# Substitutions in a minibinder against a Synechocystis DUF1257 domain-containing protein

Target sequence: MSHFSTLRTKITNAEVLTSSLNDLGITTKTEADVRGYNGQRIRADIVAVLDGDYDLGWSRNGDGSFDLIADLWGVAKKHNQTELINSINQKYAVNQTLAEVKQRGLQNANVKLVVH

Starting binder sequence: MKKLLLKFLLKIKMLKVKVKSIGKGKRSIEFPYENEENGGENIVRIEIEVPSEEDFKILEEIKDSIEKLGDIEIIQ

In silico complex, binder last:
């Protein structure tokens, strides 16, 4: 019996996801196990190593998007999992926008990041 | 399995993305979020100088794709 939940996301850029996790102060691993209830483990492409005994994992689907895989009840023991997922999603959105501005060749773009 | 209970407990915020004109071929892309410390809305802004109409179209495409990041679906 698995306590892992699967959340389908629209995240597609592994490097941006990893740097976004690092920006939040979260240690990452690649092609590693996600820790779950009672020592259960599931493999993921990217793992956010959290305080406690539970991790978050992301695995790419055939369509190029990532699924988030985690024992969210376990994660909730030390984290607000909703706020954590929302923070990761927001950081990714900002970082992906910056990456796409640069990649899409906005040559005259003078890009300035402002945080209030 | 208790998908309904998880859906009730896990309230994913809708991701808001705003594109504003800030004059002279400039746009801002804004990501507002709540800051519980001050009770106000905080904003991360990306200010972009975009001198051509084609560049405006690129910005709108980026905005549309980024907004979809709020579409998170619980599968299991």
């Amino acid at each position: 019996m698995s306590h892992f939940s699967t959340l389908r996301t629209k995240i597609t850029n592994a490097e941006v996801l990893t740097s976004s996790l690092n920006d939040l102060g979260i240690t990452t691993k690649t092609e590693a196990d996600v820790r779950g209830y009672n020592g259960q483990r599931i493999r993921a492409d990217i793992v956010a190593v959290l305080d406690g005994d539970y991790d978050l994992g992301w695995s790419r689907n055939g369509d190029g998007s990532f699924d988030l895989i985690a024992d969210l009840w376990g994660v909730a023991k030390k984290h607000n999992q909703t706020e954590l997922i929302n923070s990761i999603n927001q950081k990714y959105a900002v970082n992906q926008t910056l990456a796409e501005v640069k990649q899409r060749g906005l040559q005259n773009a003078n890009v300035k990041l402002v945080v209030h | 399995m208790k998908k309904l209970l998880l859906k009730f407990l896990l309230k994913i915020k809708m991701l808001k993305v705003k594109v504003k004109s800030i004059g002279k071929g400039k746009r801002s892309i804004e990501f507002p979020y709540e800051n519980e410390e001050n009770g106000g809305e905080n904003i991360v802004r990306i200010e972009i100088e975009v001198p051509s109409e084609e560049d405006f179209k690129i910005l709108e495409e980026i905005k549309d794709s980024i907004e979809k990041l709020g579409d998170i679906e619980i599968i299991q």

Every structure and binding outcome described here is a computational prediction, not a measurement.

## Trial 1: D71E/I72L/E73T

Q: What does D71E/I72L/E73T do in the binder's C-terminal tail?

A: It is predicted to be harmless. Binder position 71 loosens from target K10, position 72 moves from target L7 to T9, and position 73 keeps its backbone hydrogen bond to target R8. Only predicted gains carry forward, so the starting sequence remains the working design.

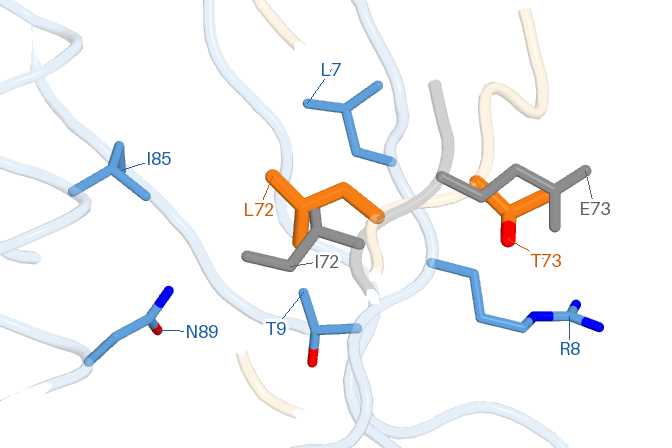
I72L/E73T near target L7, R8 and T9, with old side chains gray, new ones orange and target residues blue. Dashes in these pictures mark polar contacts in a single prediction; only those that persist from model to model count as bonds in the text.

## Trial 2: F31W/E36K/I46W

Q: How do two strand tryptophans and a loop lysine fare?

A: The predicted loss is large. Binder W31 retains little of phenylalanine's contact with the target helix, and W46 leaves target T97 and L98 for V94, V111 and L113. The rings may be too bulky, outweighing a new salt bridge from K36 to target E83.

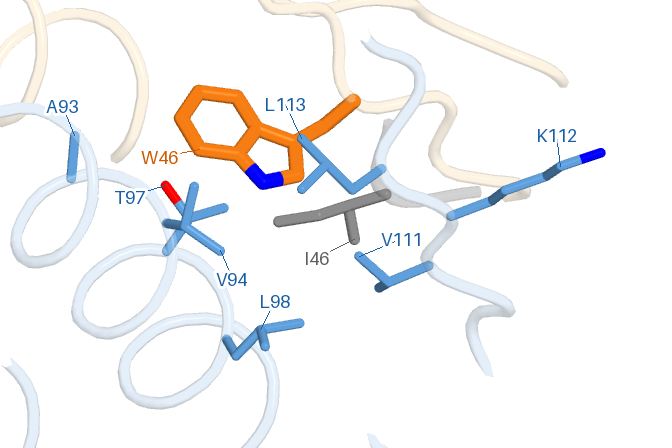
I46W among target V94, T97, L98, V111 and L113.

## Trial 3: E73P/I75K

Q: What follows from placing proline and lysine in the tail?

A: The modelled interface deteriorates. The pose shifts, and these positions lose their backbone hydrogen bonds to target R8 and T6. Proline, lacking an amide hydrogen, may disrupt this strand-like pairing.

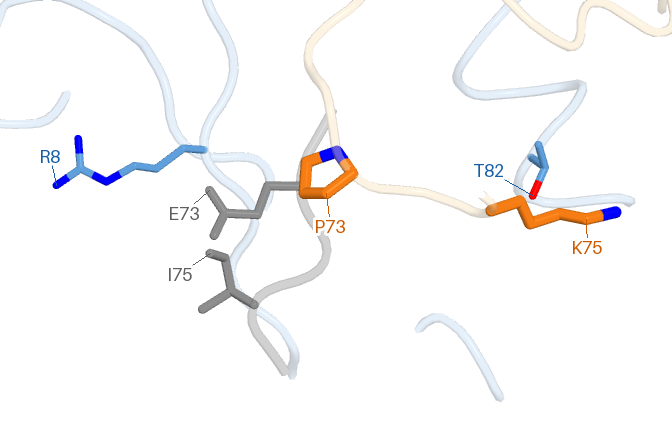
E73P/I75K near target R8 and T82, with the old binder overlaid on the new pose.

## Trial 4: F31M/V44F/L69T

Q: What happens when strands 2 and 3 and helix 2 change together?

A: Binding is predicted to be severely impaired. Previously, binder F31 and V44 both met target V94, while L69 lay against target Y92 and A93. The variant cannot be placed reliably, so disrupted hydrophobic packing is only a guess.

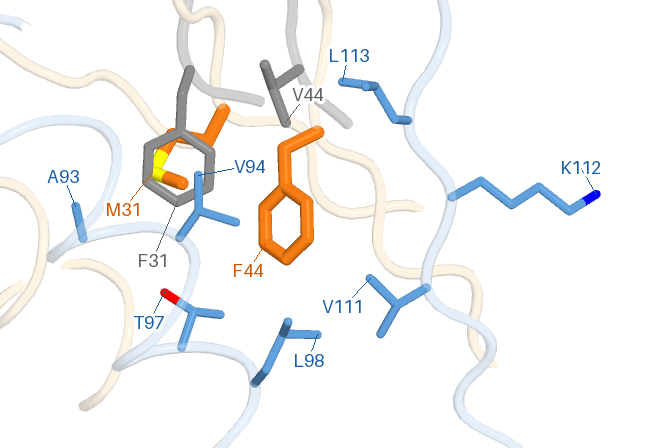
F31M/V44F near target A93, V94, T97 and L113.

## Trial 5: I74N/I75Y

Q: How does the tail respond to replacing these isoleucines?

A: The predicted effect is negative. Binder N74 rests on target L7 and Y75 reaches target D67, but binder positions 75 and 76 both lose backbone pairing with target T6. Side-chain contact apparently cannot compensate.

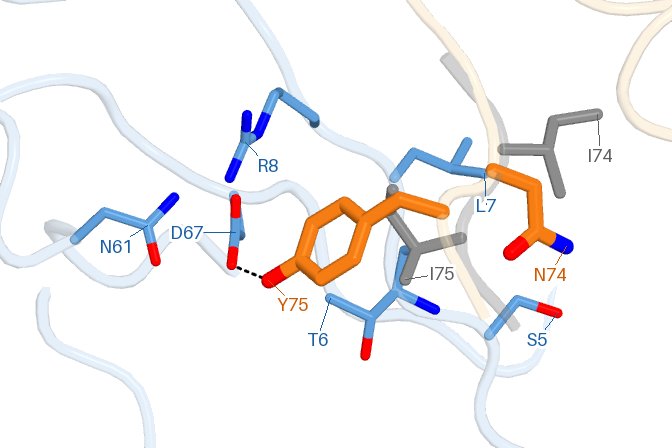
I74N/I75Y beside target T6, L7, R8 and D67.

## Trial 6: L10A/I62V/E73M

Q: What about trimming a side chain in each helix and adding a tail methionine?

A: Predicted binding is essentially unchanged. Binder A10 gives up target Q81 and T82, V62 retains only target R104, and M73 trades backbone pairing with target R8 for packing against L7 and T9. New helix 1 contacts with target L7 may offset the losses.

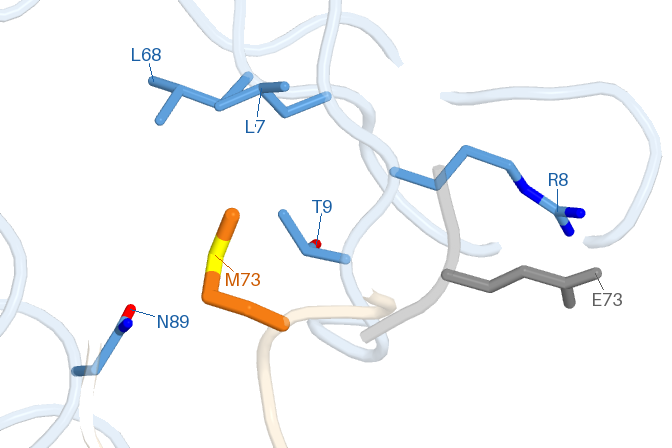
E73M near target L7, R8 and T9, with the old binder overlaid on the new pose.

## Trial 7: I72N/E73L

Q: What if tail position 72 becomes polar and 73 hydrophobic?

A: The modelled interface improves, and this becomes the working design. Binder N72 leaves target L7, which binder L9 now contacts. Position 73 moves its backbone pairing from target R8 to K10 and settles against target N89. The realigned tail may fit better, though neither substitution can be credited alone.

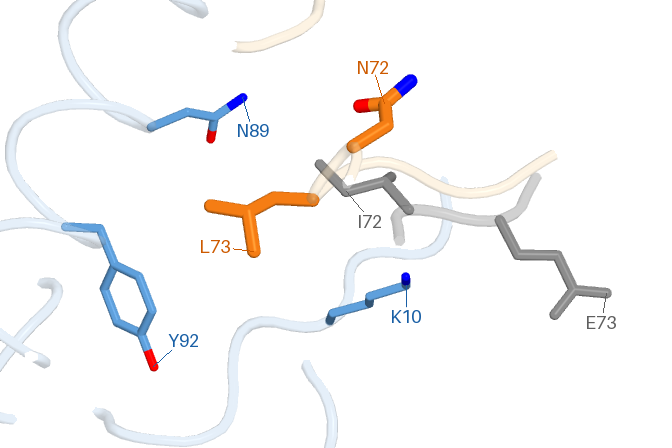
I72N/E73L near target K10, N89 and Y92, with the old binder overlaid on the new pose.

## Trial 8: E36S/I43Y/I46F

Q: How do two aromatics on strand 3 fare alongside a loop serine?

A: They are predicted to be very harmful. Before the change, binder E36 hydrogen-bonds to target N80 and I46 sits against target T97 and L98. No dependable pose emerges afterward, but crowding at position 46 would also fit trial 2.

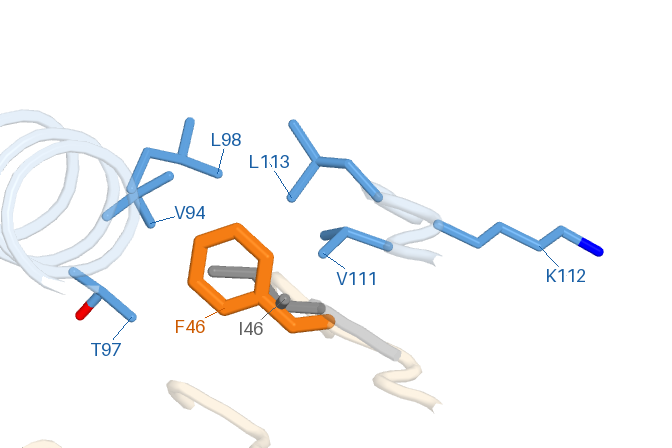
I46F among target V94, T97, L98 and L113.

## Trial 9: K13I/V44T

Q: What comes of a loop isoleucine paired with a strand 3 threonine?

A: A predicted loss. Binder position 13 loses its backbone hydrogen bond to target N86, and T44 keeps target V94 but not Q90. A hydroxyl may suit this largely hydrophobic patch poorly, although the substitutions are not separated here.

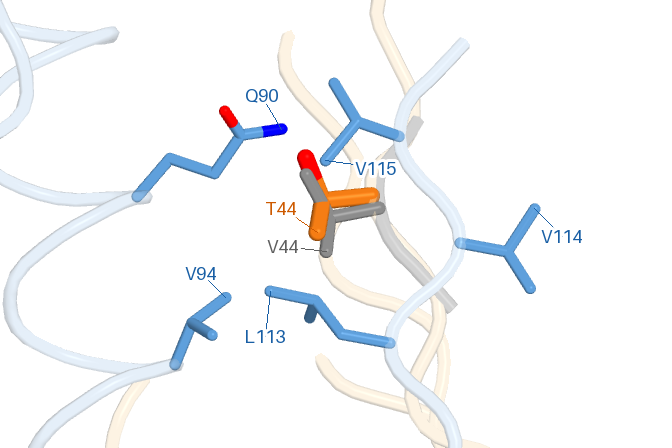
V44T near target Q90, V94, L113 and V115.

## Trial 10: I66V/G70Q

Q: What does I66V/G70Q do to helix 2 and the following loop?

A: The modelled interface deteriorates sharply. Binder V66 still meets target T97, and Q70 only grazes target K10, which hardly explains the result. Glycine's flexibility may help the chain turn into the tail.

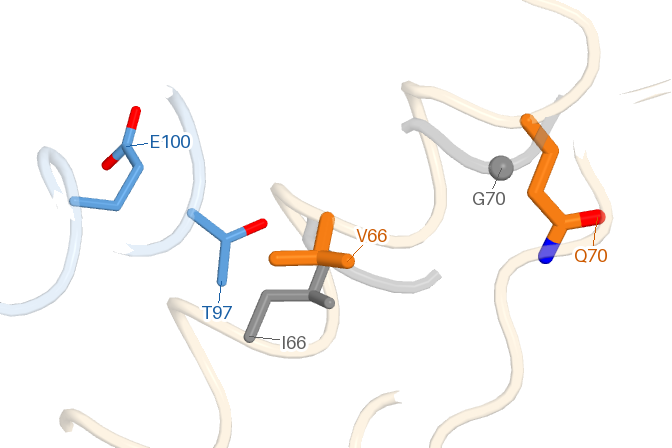
I66V/G70Q with target T97 and E100.

## Trial 11: Y33F/E37K/L59V

Q: What if strand 2 loses a hydroxyl while a loop and helix 2 also change?

A: This is predicted to impair binding. Binder Y33 hydrogen-bonds to target E83 and lies along polar N86, S87 and Q90, whereas F33 moves to target A93 and V94. The other two positions make little contact either way, suggesting that the hydroxyl matters.

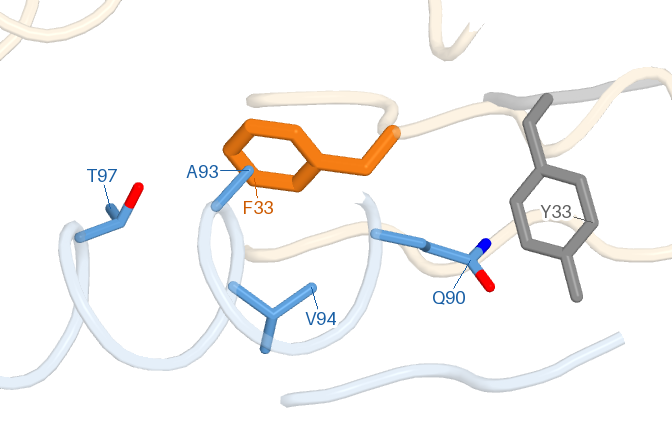
Y33F near target Q90, A93 and V94, with the old binder overlaid on the new pose.

## Trial 12: M1W/I48T

Q: How do an N-terminal tryptophan and a strand 3 threonine fare?

A: The predicted effect is strongly negative. In the working design, M1 only brushes target W73, while I48 lies against target V111. The variant's placement is uncertain, but threonine may be too small and polar there.

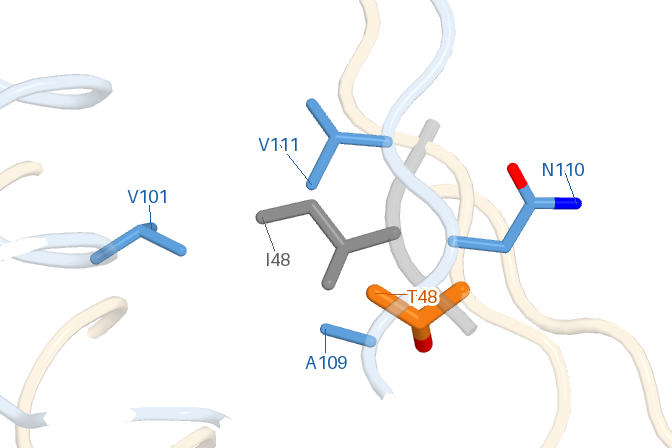
I48T near target V101, A109 and V111, with the variant overlaid on the earlier pose.

## Trial 13: L9V/D55Y

Q: What about a smaller residue in helix 1 and an aromatic in helix 2?

A: A large predicted loss follows. Binder position 9 still touches target L7, and 55 still touches target L106. Binder E36 loses its hydrogen bond to target N80, but the contacts do not explain so large an effect.

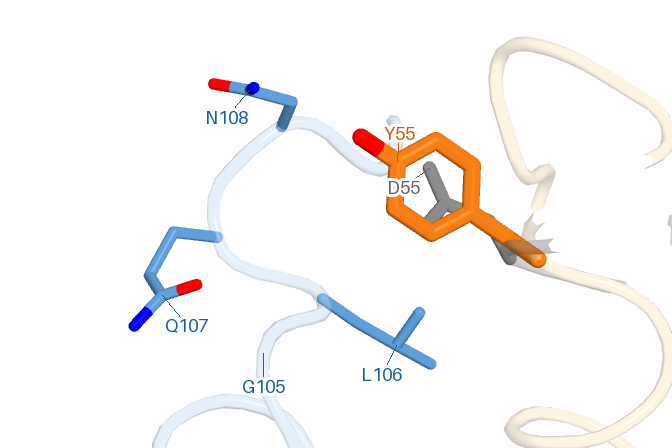
D55Y beside target L106, Q107 and N108.

## Trial 14: F31Q/I43T/R45G

Q: What happens when three strand side chains shrink?

A: Predicted binding suffers greatly. The pose shifts, and binder Q31 loses phenylalanine's packing against target A93, V94 and T97. T43 gains backbone pairing with target H116, while G45 keeps only its backbone bond to target V114. Pairing alone seems insufficient without side-chain packing.

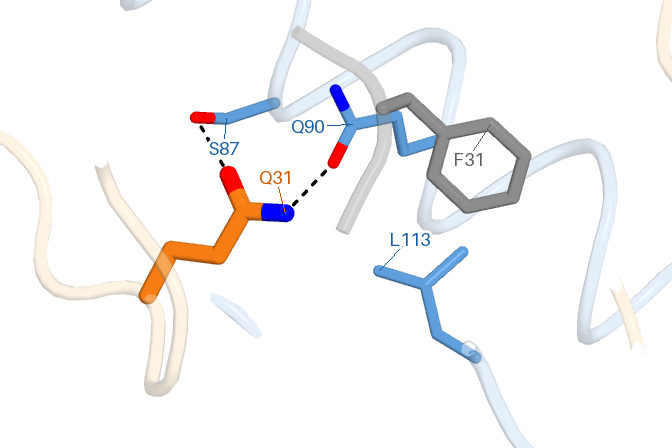
F31Q near target S87, Q90 and L113, with the old binder overlaid on the new pose.

## Trial 15: E49N/L73I

Q: What does E49N/L73I do in strand 3 and the tail?

A: The modelled interface deteriorates markedly. Binder N49 loses backbone pairing with target N110, and I73 loses it with target K10 while still touching N89. Altered backbone preferences may be responsible.

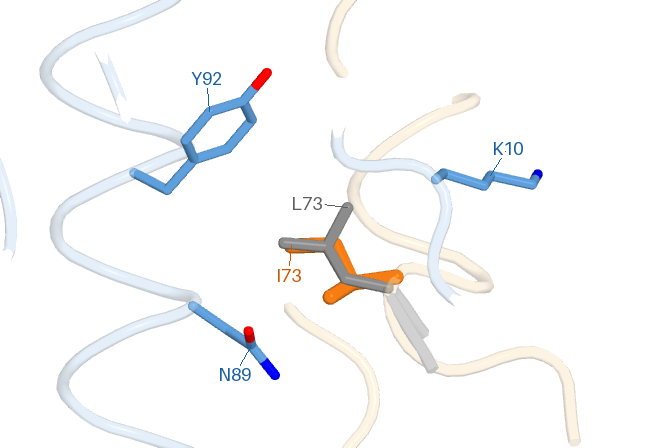
L73I near target K10, N89 and Y92.

## Trial 16: K13I/M14R/P32S

Q: What follows from changing the loop after helix 1 and a strand 2 proline?

A: A predicted gain, making this the working design. Binder I13 nestles against target T82 and I85. Position 14 leaves target Q90 and A93 and takes over the backbone hydrogen bond to target N86, while position 32 stays peripheral. K13I makes no lasting contact in trial 9, so its packing probably depends on the accompanying substitutions.

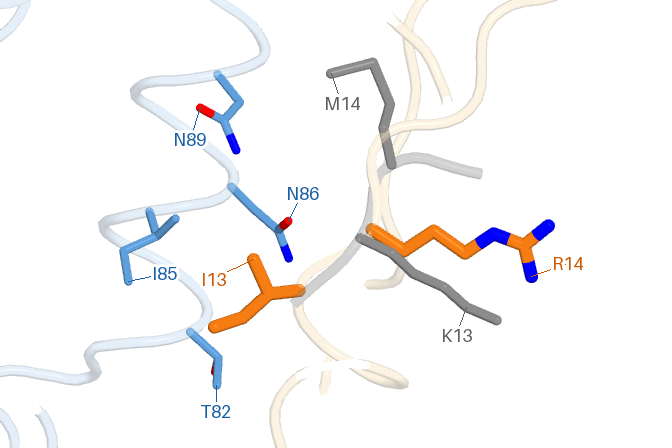
K13I/M14R near target T82, I85 and N86, with the old binder overlaid on the new pose.

## Trial 17: L6W/Y33N/S65K

Q: How do larger helix residues fare with a smaller one on strand 2?

A: The combination is predicted to be very harmful. Binder W6 keeps target L7, and K65 replaces a hydrogen bond to target E100 with a salt bridge. N33 retains only N86 from the target patch that tyrosine covers, a plausible source of the loss.

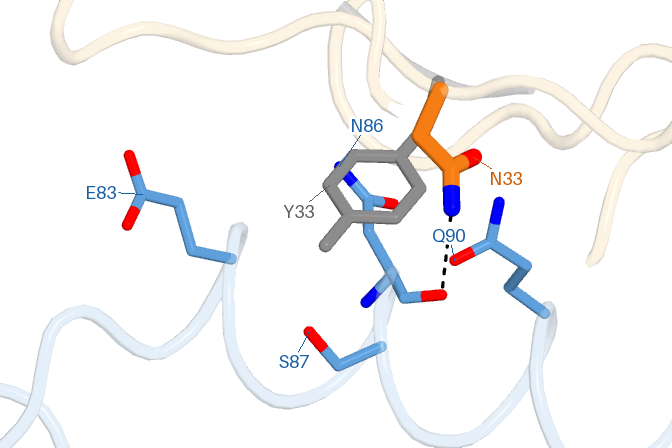
Y33N beside target E83, N86, S87 and Q90.

## Trial 18: S32E/I66T

Q: What if strand 2 gains a charge and helix 2 a hydroxyl?

A: The predicted effect is negative. Binder E32 makes no lasting contact, and T66 largely loses isoleucine's packing against target Q96 and T97. As in trial 10, a smaller residue may fill this site less well.

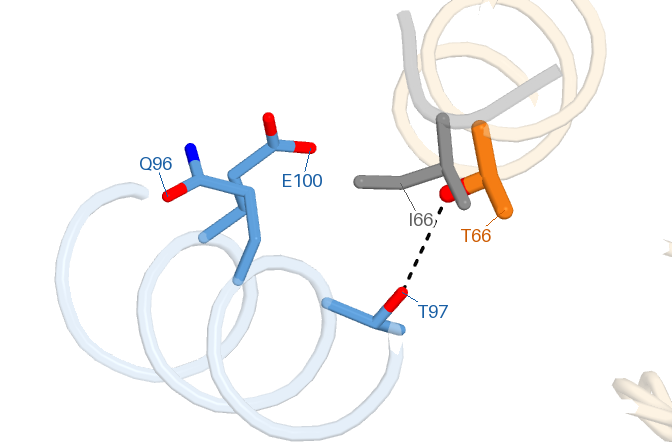
I66T near target Q96, T97 and E100.

## Trial 19: E47S/P51A/E61R

Q: What about trimming strand 3 and its following loop while reversing a helix 2 charge?

A: The modelled interface deteriorates. Binder S47 keeps backbone pairing with target K112, but A51 loses target N108. R61 forfeits the salt bridge to target R104 and probably repels it.

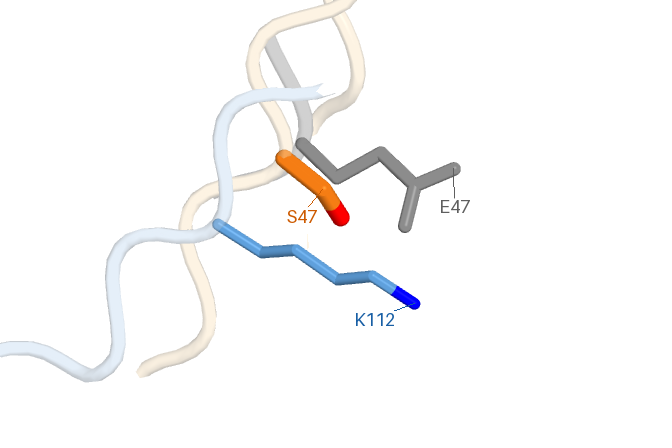
E47S beside target K112.

## The resulting design

The best design comes from trial 16, carries K13I/M14R/P32S/I72N/E73L, and is predicted to bind far better than the start.

Final binder sequence: MKKLLLKFLLKIIRLKVKVKSIGKGKRSIEFSYENEENGGENIVRIEIEVPSEEDFKILEEIKDSIEKLGDNLIIQ

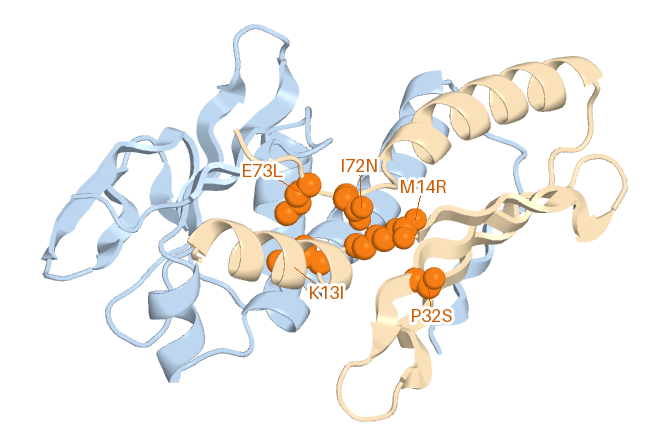
The final complex, with the target pale blue, the binder pale orange and side chains differing from the start as orange spheres.

## What this target wants from a binder

The predictions favor backbone pairing at both ends of the target: binder positions 43, 45, 47 and 49 with target H116, V114, K112 and N110, and the binder's tail with target T6 and R8.

They also favor closely fitted hydrophobic side chains. Binder F31, V44, I46 and I48 cover the target surface around V94, L98 and V111, while binder I66 and L69 lie along the target helix from Y92 to T97. Binder I13 meets target I85, and L73 ends up against target L7 and T9. For polar patches, the models prefer binder Y33 across target E83 to Q90 and acidic E61 opposite target R104.

Because substitutions come in groups, individual warnings are inferences. The predictions argue against aromatics at binder positions 44 and 46, threonine at 44, 48, 66 or 69, replacing F31, Y33 or G70, a positive charge at 61, and tail changes that break pairing with target T6.